# Side-chain changes in a minibinder against a Pedobacter DUF3347 protein

The binder covered a surface of the Pedobacter DUF3347 domain-containing protein made largely of loops, where methionines, a proline and a cysteine lay among tyrosines and lysines.

Target sequence: MKNLFKFWTVHVLVLIVAGSVSAQEKAAAVNPLQAYYEVKDALISSNASVAGTKATALINAIKANEKTNASKVLRDKILFDAEHIAESKDIEHQRDHFTSLSTDFYALVKAVKLNDKPVYYAYCPMKKSYWLSEGEAIKNPYYGNKMLTCGKVAEVLK

Starting 91-residue minibinder: MSLLEELFREDGLSEPILDVLRVIRAMIESREAEGEDTPEEREKDERMFRYIKHLIESGKNEKILKMMDSDDPDEFFRSMREEGDEYYESQ

The predicted pose of the binder on its target:
Amino acid sequence: MKNLFKFWTVHVLVLIVAGSVSAQEKAAAVNPLQAYYEVKDALISSNASVAGTKATALINAIKANEKTNASKVLRDKILFDAEHIAESKDIEHQRDHFTSLSTDFYALVKAVKLNDKPVYYAYCPMKKSYWLSEGEAIKNPYYGNKMLTCGKVAEVLK
Amino acid sequence: MSLLEELFREDGLSEPILDVLRVIRAMIESREAEGEDTPEEREKDERMFRYIKHLIESGKNEKILKMMDSDDPDEFFRSMREEGDEYYESQ
């Protein structure tokens, strides 16, 4: 009688632990700022397909992060532009939405302190538009290789 | 120091003029990265830089700033280089 009860209890515990670890690791893997940088990098590479996929990941990261609820207006504007990037296969259409996405996302990052490292707020004088970068090196997401180094750091958020 | 670097160091340049120079530098750097940098291309660049210098010194910054009225840098870069060639031929 004691040995059968012991075996039954062990099986239940193993199942619970395995499920919890898997769900927790997946949820912790993506933050909104890192997901934004992956959209940016796809646009730098002029890859509309990857930009769309990474925009979907950004949408999910924003919806999963409680800090983004602090400004519903900014959150909803960012989601609107990210959805248009995700749904498009046209790099120029994606880049047009990326302009307002970047401005609104920078405002959100500042408002709720999404960053634990410096954020570089770059500006393209030809597109008259901004983007966020993890470093000071200029890699232009609006023109890619056509003008990869076109830009300047306008602000640093420490 | 190259003529482009000399232009960046000129006293009293406005930020919009510096932004045009940044666009021109990015176009040249892109050409170099693609392996398309020839003596002929560099000579056209030198003529363009001398023309830009002339426009700045003549108070004709408006021609330089027209590049920033559109988002088509190829059109402006090509046009400015053609005007630079015409300026050179007239000297």

Binder helix 2 lay across target P125, M126, M147 and C150 and reached K152, while helices 4 and 5 and the loop between them met target K128, Y143 and K146. Throughout, residues numbered above 120 belong to the target and all others to the binder. All structures and outcomes were computed, not measured. Each step was made on the template, the best design up to that point.

## 1. M27L/S30Y

Binder M27 rested against target M147, and S30 hydrogen-bonded to the backbone of N145. It would seem that M27L/S30Y left predicted affinity far lower. No reliable pose emerged, so crowding of the target loop by the bulky tyrosine was only one possible cause. The starting design remained the template.

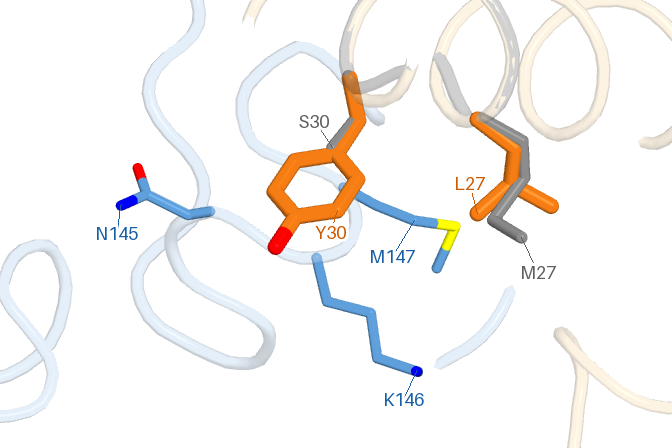
M27L/S30Y laid onto the earlier pose, with old side chains in gray, new ones in orange and target N145, K146 and M147 in blue. Throughout, dashed lines are the polar contacts of just the one model drawn; some don't hold up in repeat predictions, and the text doesn't count them.

## 2. S70Y/D74E

S70 only grazed target M126, whereas D74 lay against K146 and formed a salt bridge with it. When S70Y/D74E was applied, modelled binding weakened sharply, and the pair was dropped. The complex could not be placed with confidence. Glutamate kept the negative charge, so its extra length or the size of the tyrosine may have been responsible.

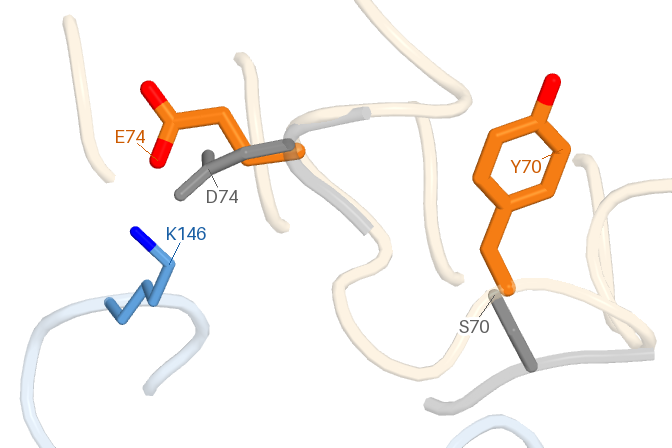
S70Y/D74E superimposed on the earlier pose, beside target K146.

## 3. R22Q/M68W

R22 lay against target K152 despite their like charges, and M68 touched P125 and M126 while its backbone hydrogen-bonded to K128. For R22Q/M68W the prediction was weaker affinity, and the template stood. Q22 merely brushed G151 and K152, and W68 kept the nonpolar contacts without the hydrogen bond. These losses may have outweighed any relief of charge repulsion.

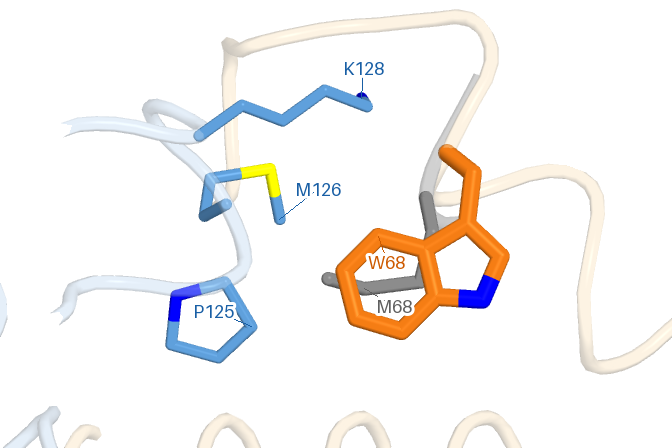
M68W with target P125, M126 and K128.

## 4. D19Y/R22W

D19 sat on target P125 and formed a salt bridge with K152, which R22 also touched. Swapping in D19Y/R22W gave a much weaker predicted binder, which was set aside. Y19 lay against Y123 and P125, but W22 found no lasting contact. The aromatic packing apparently could not replace the interactions around K152.

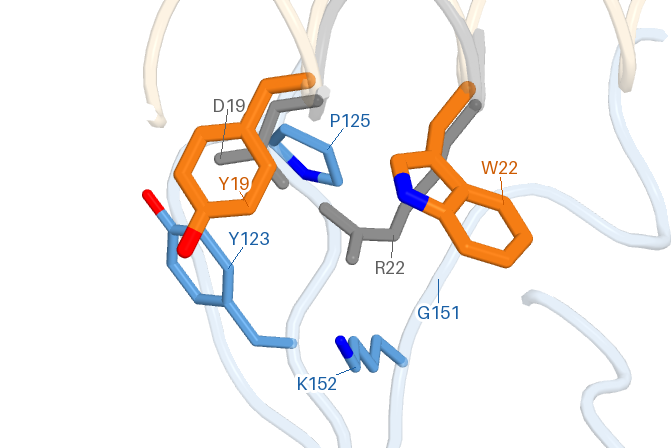
D19Y/R22W with target Y123, P125, G151 and K152.

## 5. M67R/P73V

M67 had no stable contact with the target, while P73, in helix 5, nestled against Y143 and M147. Compared with the template, M67R/P73V was predicted to reduce affinity greatly and was not kept. No dependable pose was obtained. Proline restricts the backbone as well as offering a nonpolar ring, and valine may have failed to hold the same local shape.

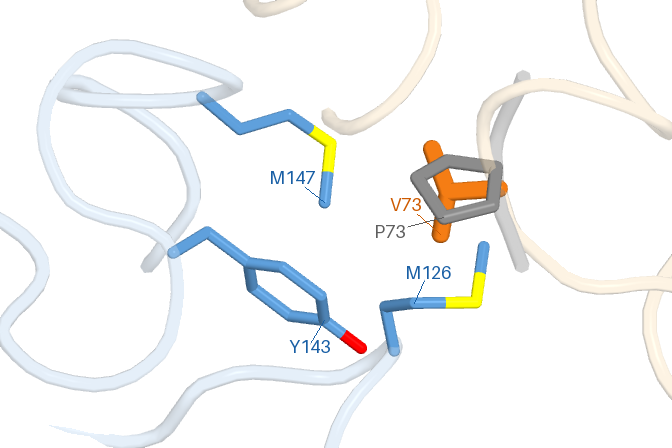
P73V laid onto the earlier pose, with target M126, Y143 and M147.

## 6. A26V/M27F

A26 touched target C150, and its neighbour M27 touched M147. In the model, A26V/M27F appeared to leave affinity much lower, and the template was retained. V26 met M147, T149 and C150, and F27 stayed on M147. However, R22 came away from K152, and E29 and S30 lost their hydrogen bonds to T149 and N145. The added bulk may have nudged helix 2 out of place.

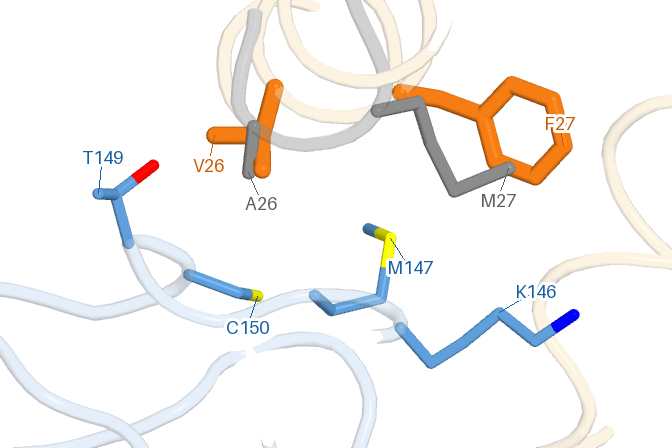
A26V/M27F with target K146, M147, T149 and C150.

## 7. A26M/M67Q

The methyl group of A26 faced target C150, while M67 made no steady contact. With A26M/M67Q applied, binding was expected to weaken markedly, and neither change was kept. M26 lay on T149 and C150, Q67 remained unengaged, and binder D71 gained contact with K127. R22, E29 and S30 lost the same interactions as in step 6, pointing to the larger residue at position 26 as the likely common cause.

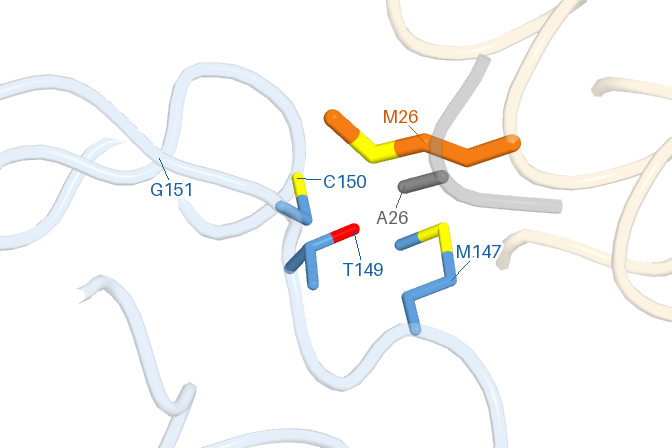
A26M with target M147, T149, C150 and G151.

## 8. D19M/S70A

D19 touched target P125 and paired with K152, and S70 skimmed M126. The computed result for D19M/S70A was a large loss of affinity, which left the template unchanged. The pose was too uncertain to assign contacts. As in step 4, an uncharged residue replaced D19, so loss of its salt bridge was a plausible cause, though not an isolated one.

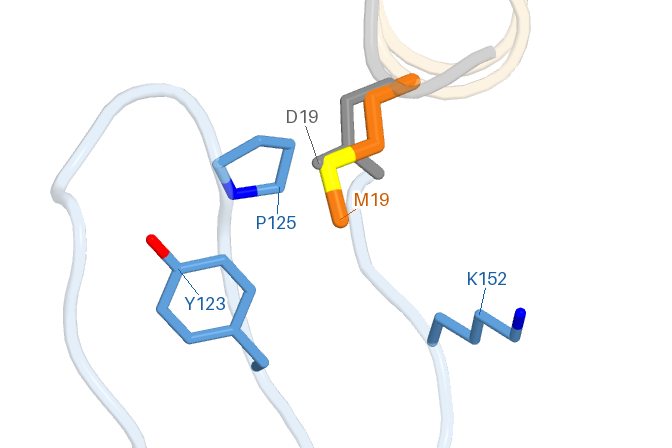
D19M with target Y123, P125 and K152.

## 9. E15A/P73V

E15 formed a salt bridge with target K152, and P73 contacted Y143 and M147. With E15A/P73V swapped in, the design ended up a far weaker predicted binder and was discarded. Again no trustworthy pose was found. P73V had now fared badly with different partners, which cast suspicion on it, although removing an acid beside K152 could also have mattered.

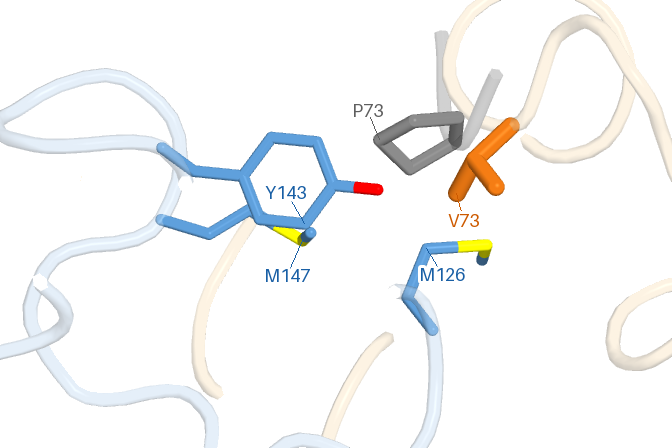
P73V superimposed on the earlier pose, near target M126, Y143 and M147.

## 10. A26M/D71S

A26 lay against target C150, and the backbone of loop residue D71 hydrogen-bonded to Y143. Relative to the template, A26M/D71S was predicted to cut affinity severely and was not adopted. No convincing arrangement of the complex resulted, but the outcome agreed with the shortage of room at position 26 inferred earlier.

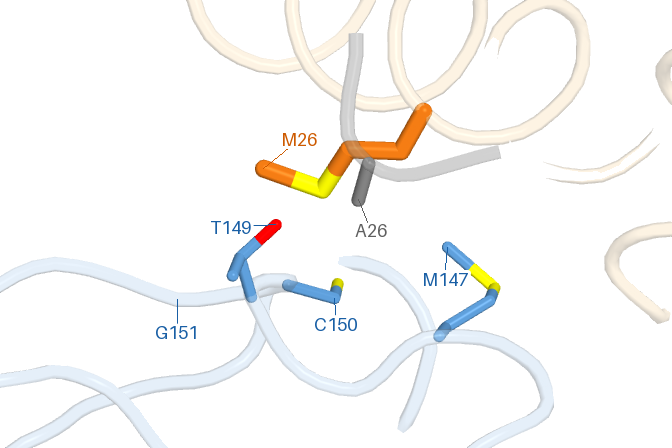
A26M beside target M147, T149, C150 and G151.

## 11. S30A/N61T

S30 hydrogen-bonded to the backbone of target N145, while N61, in helix 4, had no persistent target contact. It seemed that S30A/N61T left predicted affinity higher, and this variant became the template. A30 lightly touched N145 and K146, and T61 made no steady contact. The serine hydrogen bond was evidently dispensable, but the contacts did not explain the gain, and neither change could be credited alone.

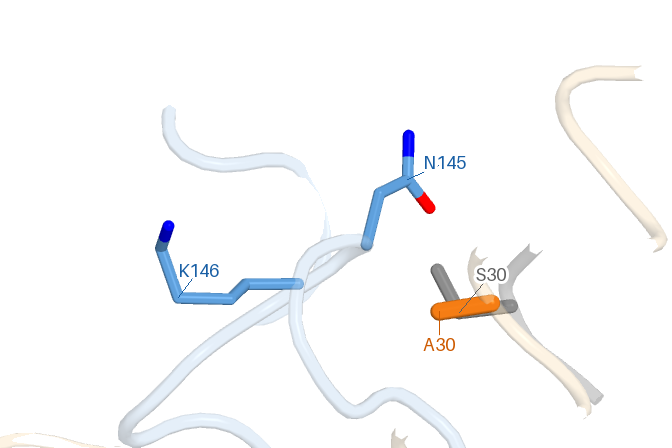
S30A with target N145 and K146.

## 12. A30E/D71E

In the new template, A30 grazed target N145 and K146, and D71 bonded to Y143 through its backbone. When A30E/D71E was introduced, modelled binding weakened, so the step 11 design stayed. E30 lay against N145, E71 kept the backbone bond, and binder V23 gained contact with C150. The added contacts did not account for the decline, although confining a charged glutamate against the loop may have carried a cost.

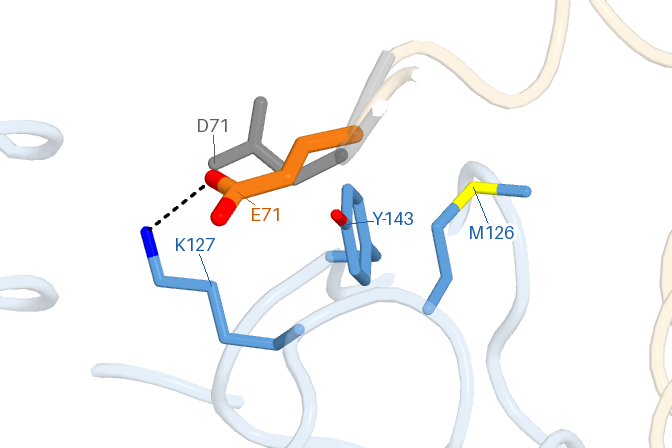
D71E with target M126, K127 and Y143.

## 13. M27Y/D71T

M27 rested on target M147, and the D71 backbone was bonded to Y143. For M27Y/D71T the prediction was improved affinity, and both changes entered the template. Y27 stayed on M147, whereas T71 gave up the Y143 bond and only brushed M126. Elsewhere, V23 reached M147, A30 settled against K146, and D69 formed a salt bridge with K128 as the M68 backbone bond to that lysine disappeared.

An aromatic ring can pair well with methionine, and the interface may have shifted into a closer fit, but the changes were not tested separately. The similar phenylalanine in step 6 had been accompanied by A26V, which could have masked any benefit.

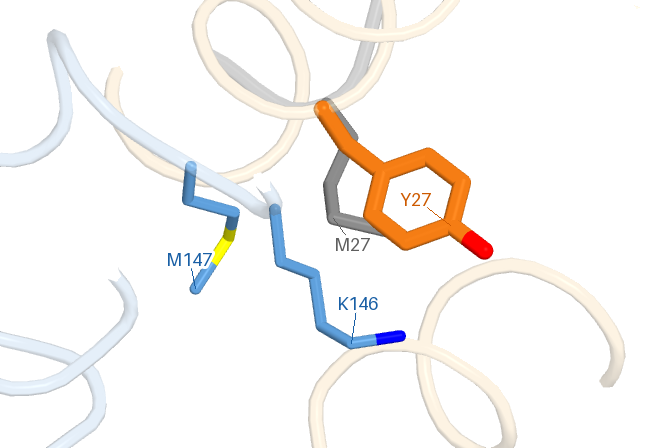
M27Y with target K146 and M147.

## 14. Y27I/F76E

Y27 lay on target M147, and F76, in helix 5, just reached M126. Substituting Y27I/F76E produced a much weaker binder in the prediction, and the pair was rejected. I27 still met M147, but E76 had no steady contact. V23 parted from P125 and M147, and A30 from K146, although the M68 bond to K128 returned. Either the tyrosine had helped to seat helix 2, or a charge in place of F76 disturbed the binder's own packing, or perhaps both.

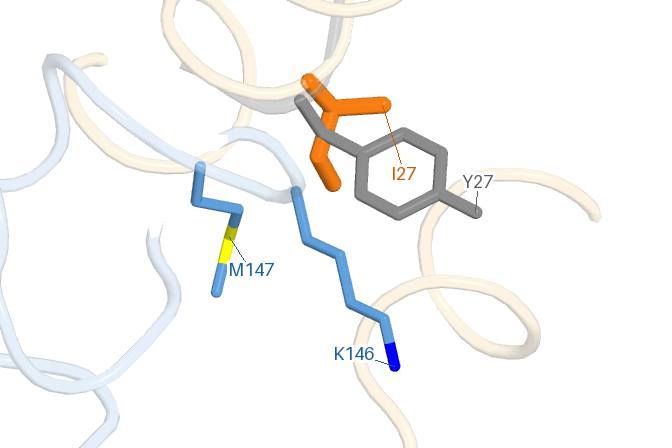
Y27I with target K146 and M147.

## 15. E29Q/M67A

E29 hydrogen-bonded to target T149, and M67 had no regular partner on the target. Compared with the template, E29Q/M67A was predicted to roughly preserve affinity, and it was not carried forward. Q29 kept the bond to T149, suggesting that this interaction needed no charge. Backbone bonds from M68 to K128 and from T71 to Y143 appeared, perhaps offsetting the loss of the A30 contact with K146 and the D69 salt bridge with K128.

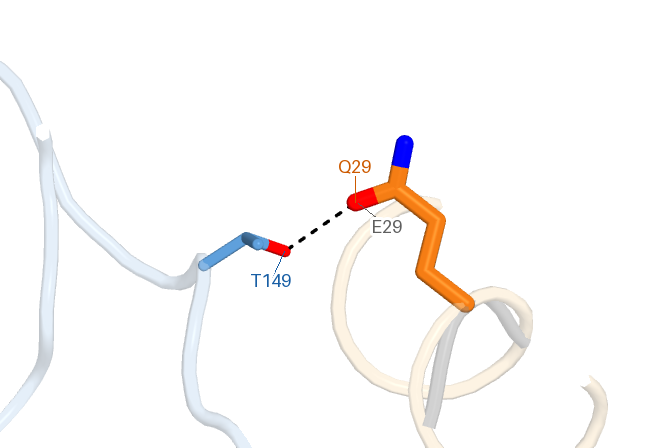
E29Q with target T149.

## 16. D19W/A26H

D19 engaged target P125 and K152, and A26 by now fitted against M147, T149 and C150. It would seem that D19W/A26H left computed affinity far lower, so the template was kept. No reliable pose was available. The variant both removed the acid at position 19 and enlarged position 26, and either could have been the cause.

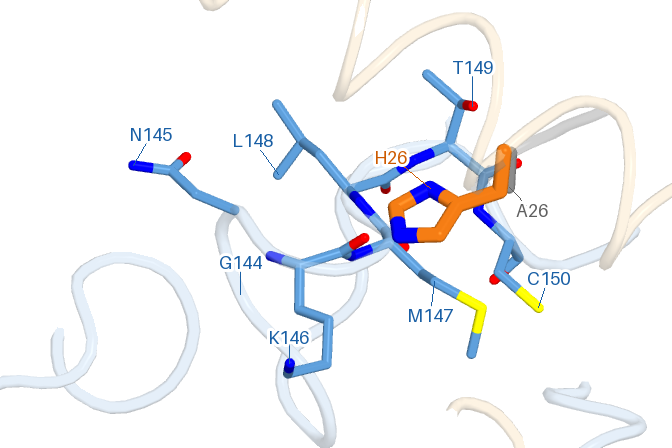
A26H laid onto the earlier pose, with the target loop from G144 to C150.

## The resulting design and the preferences of the target

The best design came from step 13. It carried M27Y/S30A/N61T/D71T, had a confidently modelled interface and was predicted to bind far better than the start.

Final sequence: MSLLEELFREDGLSEPILDVLRVIRAYIEAREAEGEDTPEEREKDERMFRYIKHLIESGKTEKILKMMDSTDPDEFFRSMREEGDEYYESQ

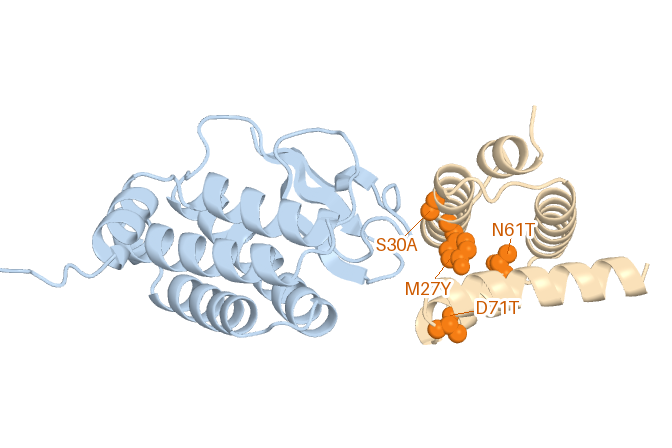
The whole final complex, with the target in pale blue, the binder in pale orange and the side chains of M27Y/S30A/N61T/D71T as orange spheres.

The predictions favored a close-fitting nonpolar centre. Binder V23 covered target P125, M126 and M147, Y27 lay on M147, M68 met M126, and P73 sat among M126, Y143, K146 and M147. Alanine was preferred at positions 26 and 30, probably because it let helix 2 lie close to the target loop. Around this centre, binder acids matched target lysines: E15 and D19 paired with K152, D69 with K128 and D74 with K146. Position 29 hydrogen-bonded to T149 as either glutamate or glutamine.

Because the changes came in pairs, preferences at single positions remained inferences. The predictions argued most consistently against enlarging A26, removing the charge of D19 and replacing P73 with valine, and more tentatively against large residues at position 30 or branched aliphatic ones at 27. They favored small side chains against the loop, a tyrosine over M147 and acids facing the surrounding lysines.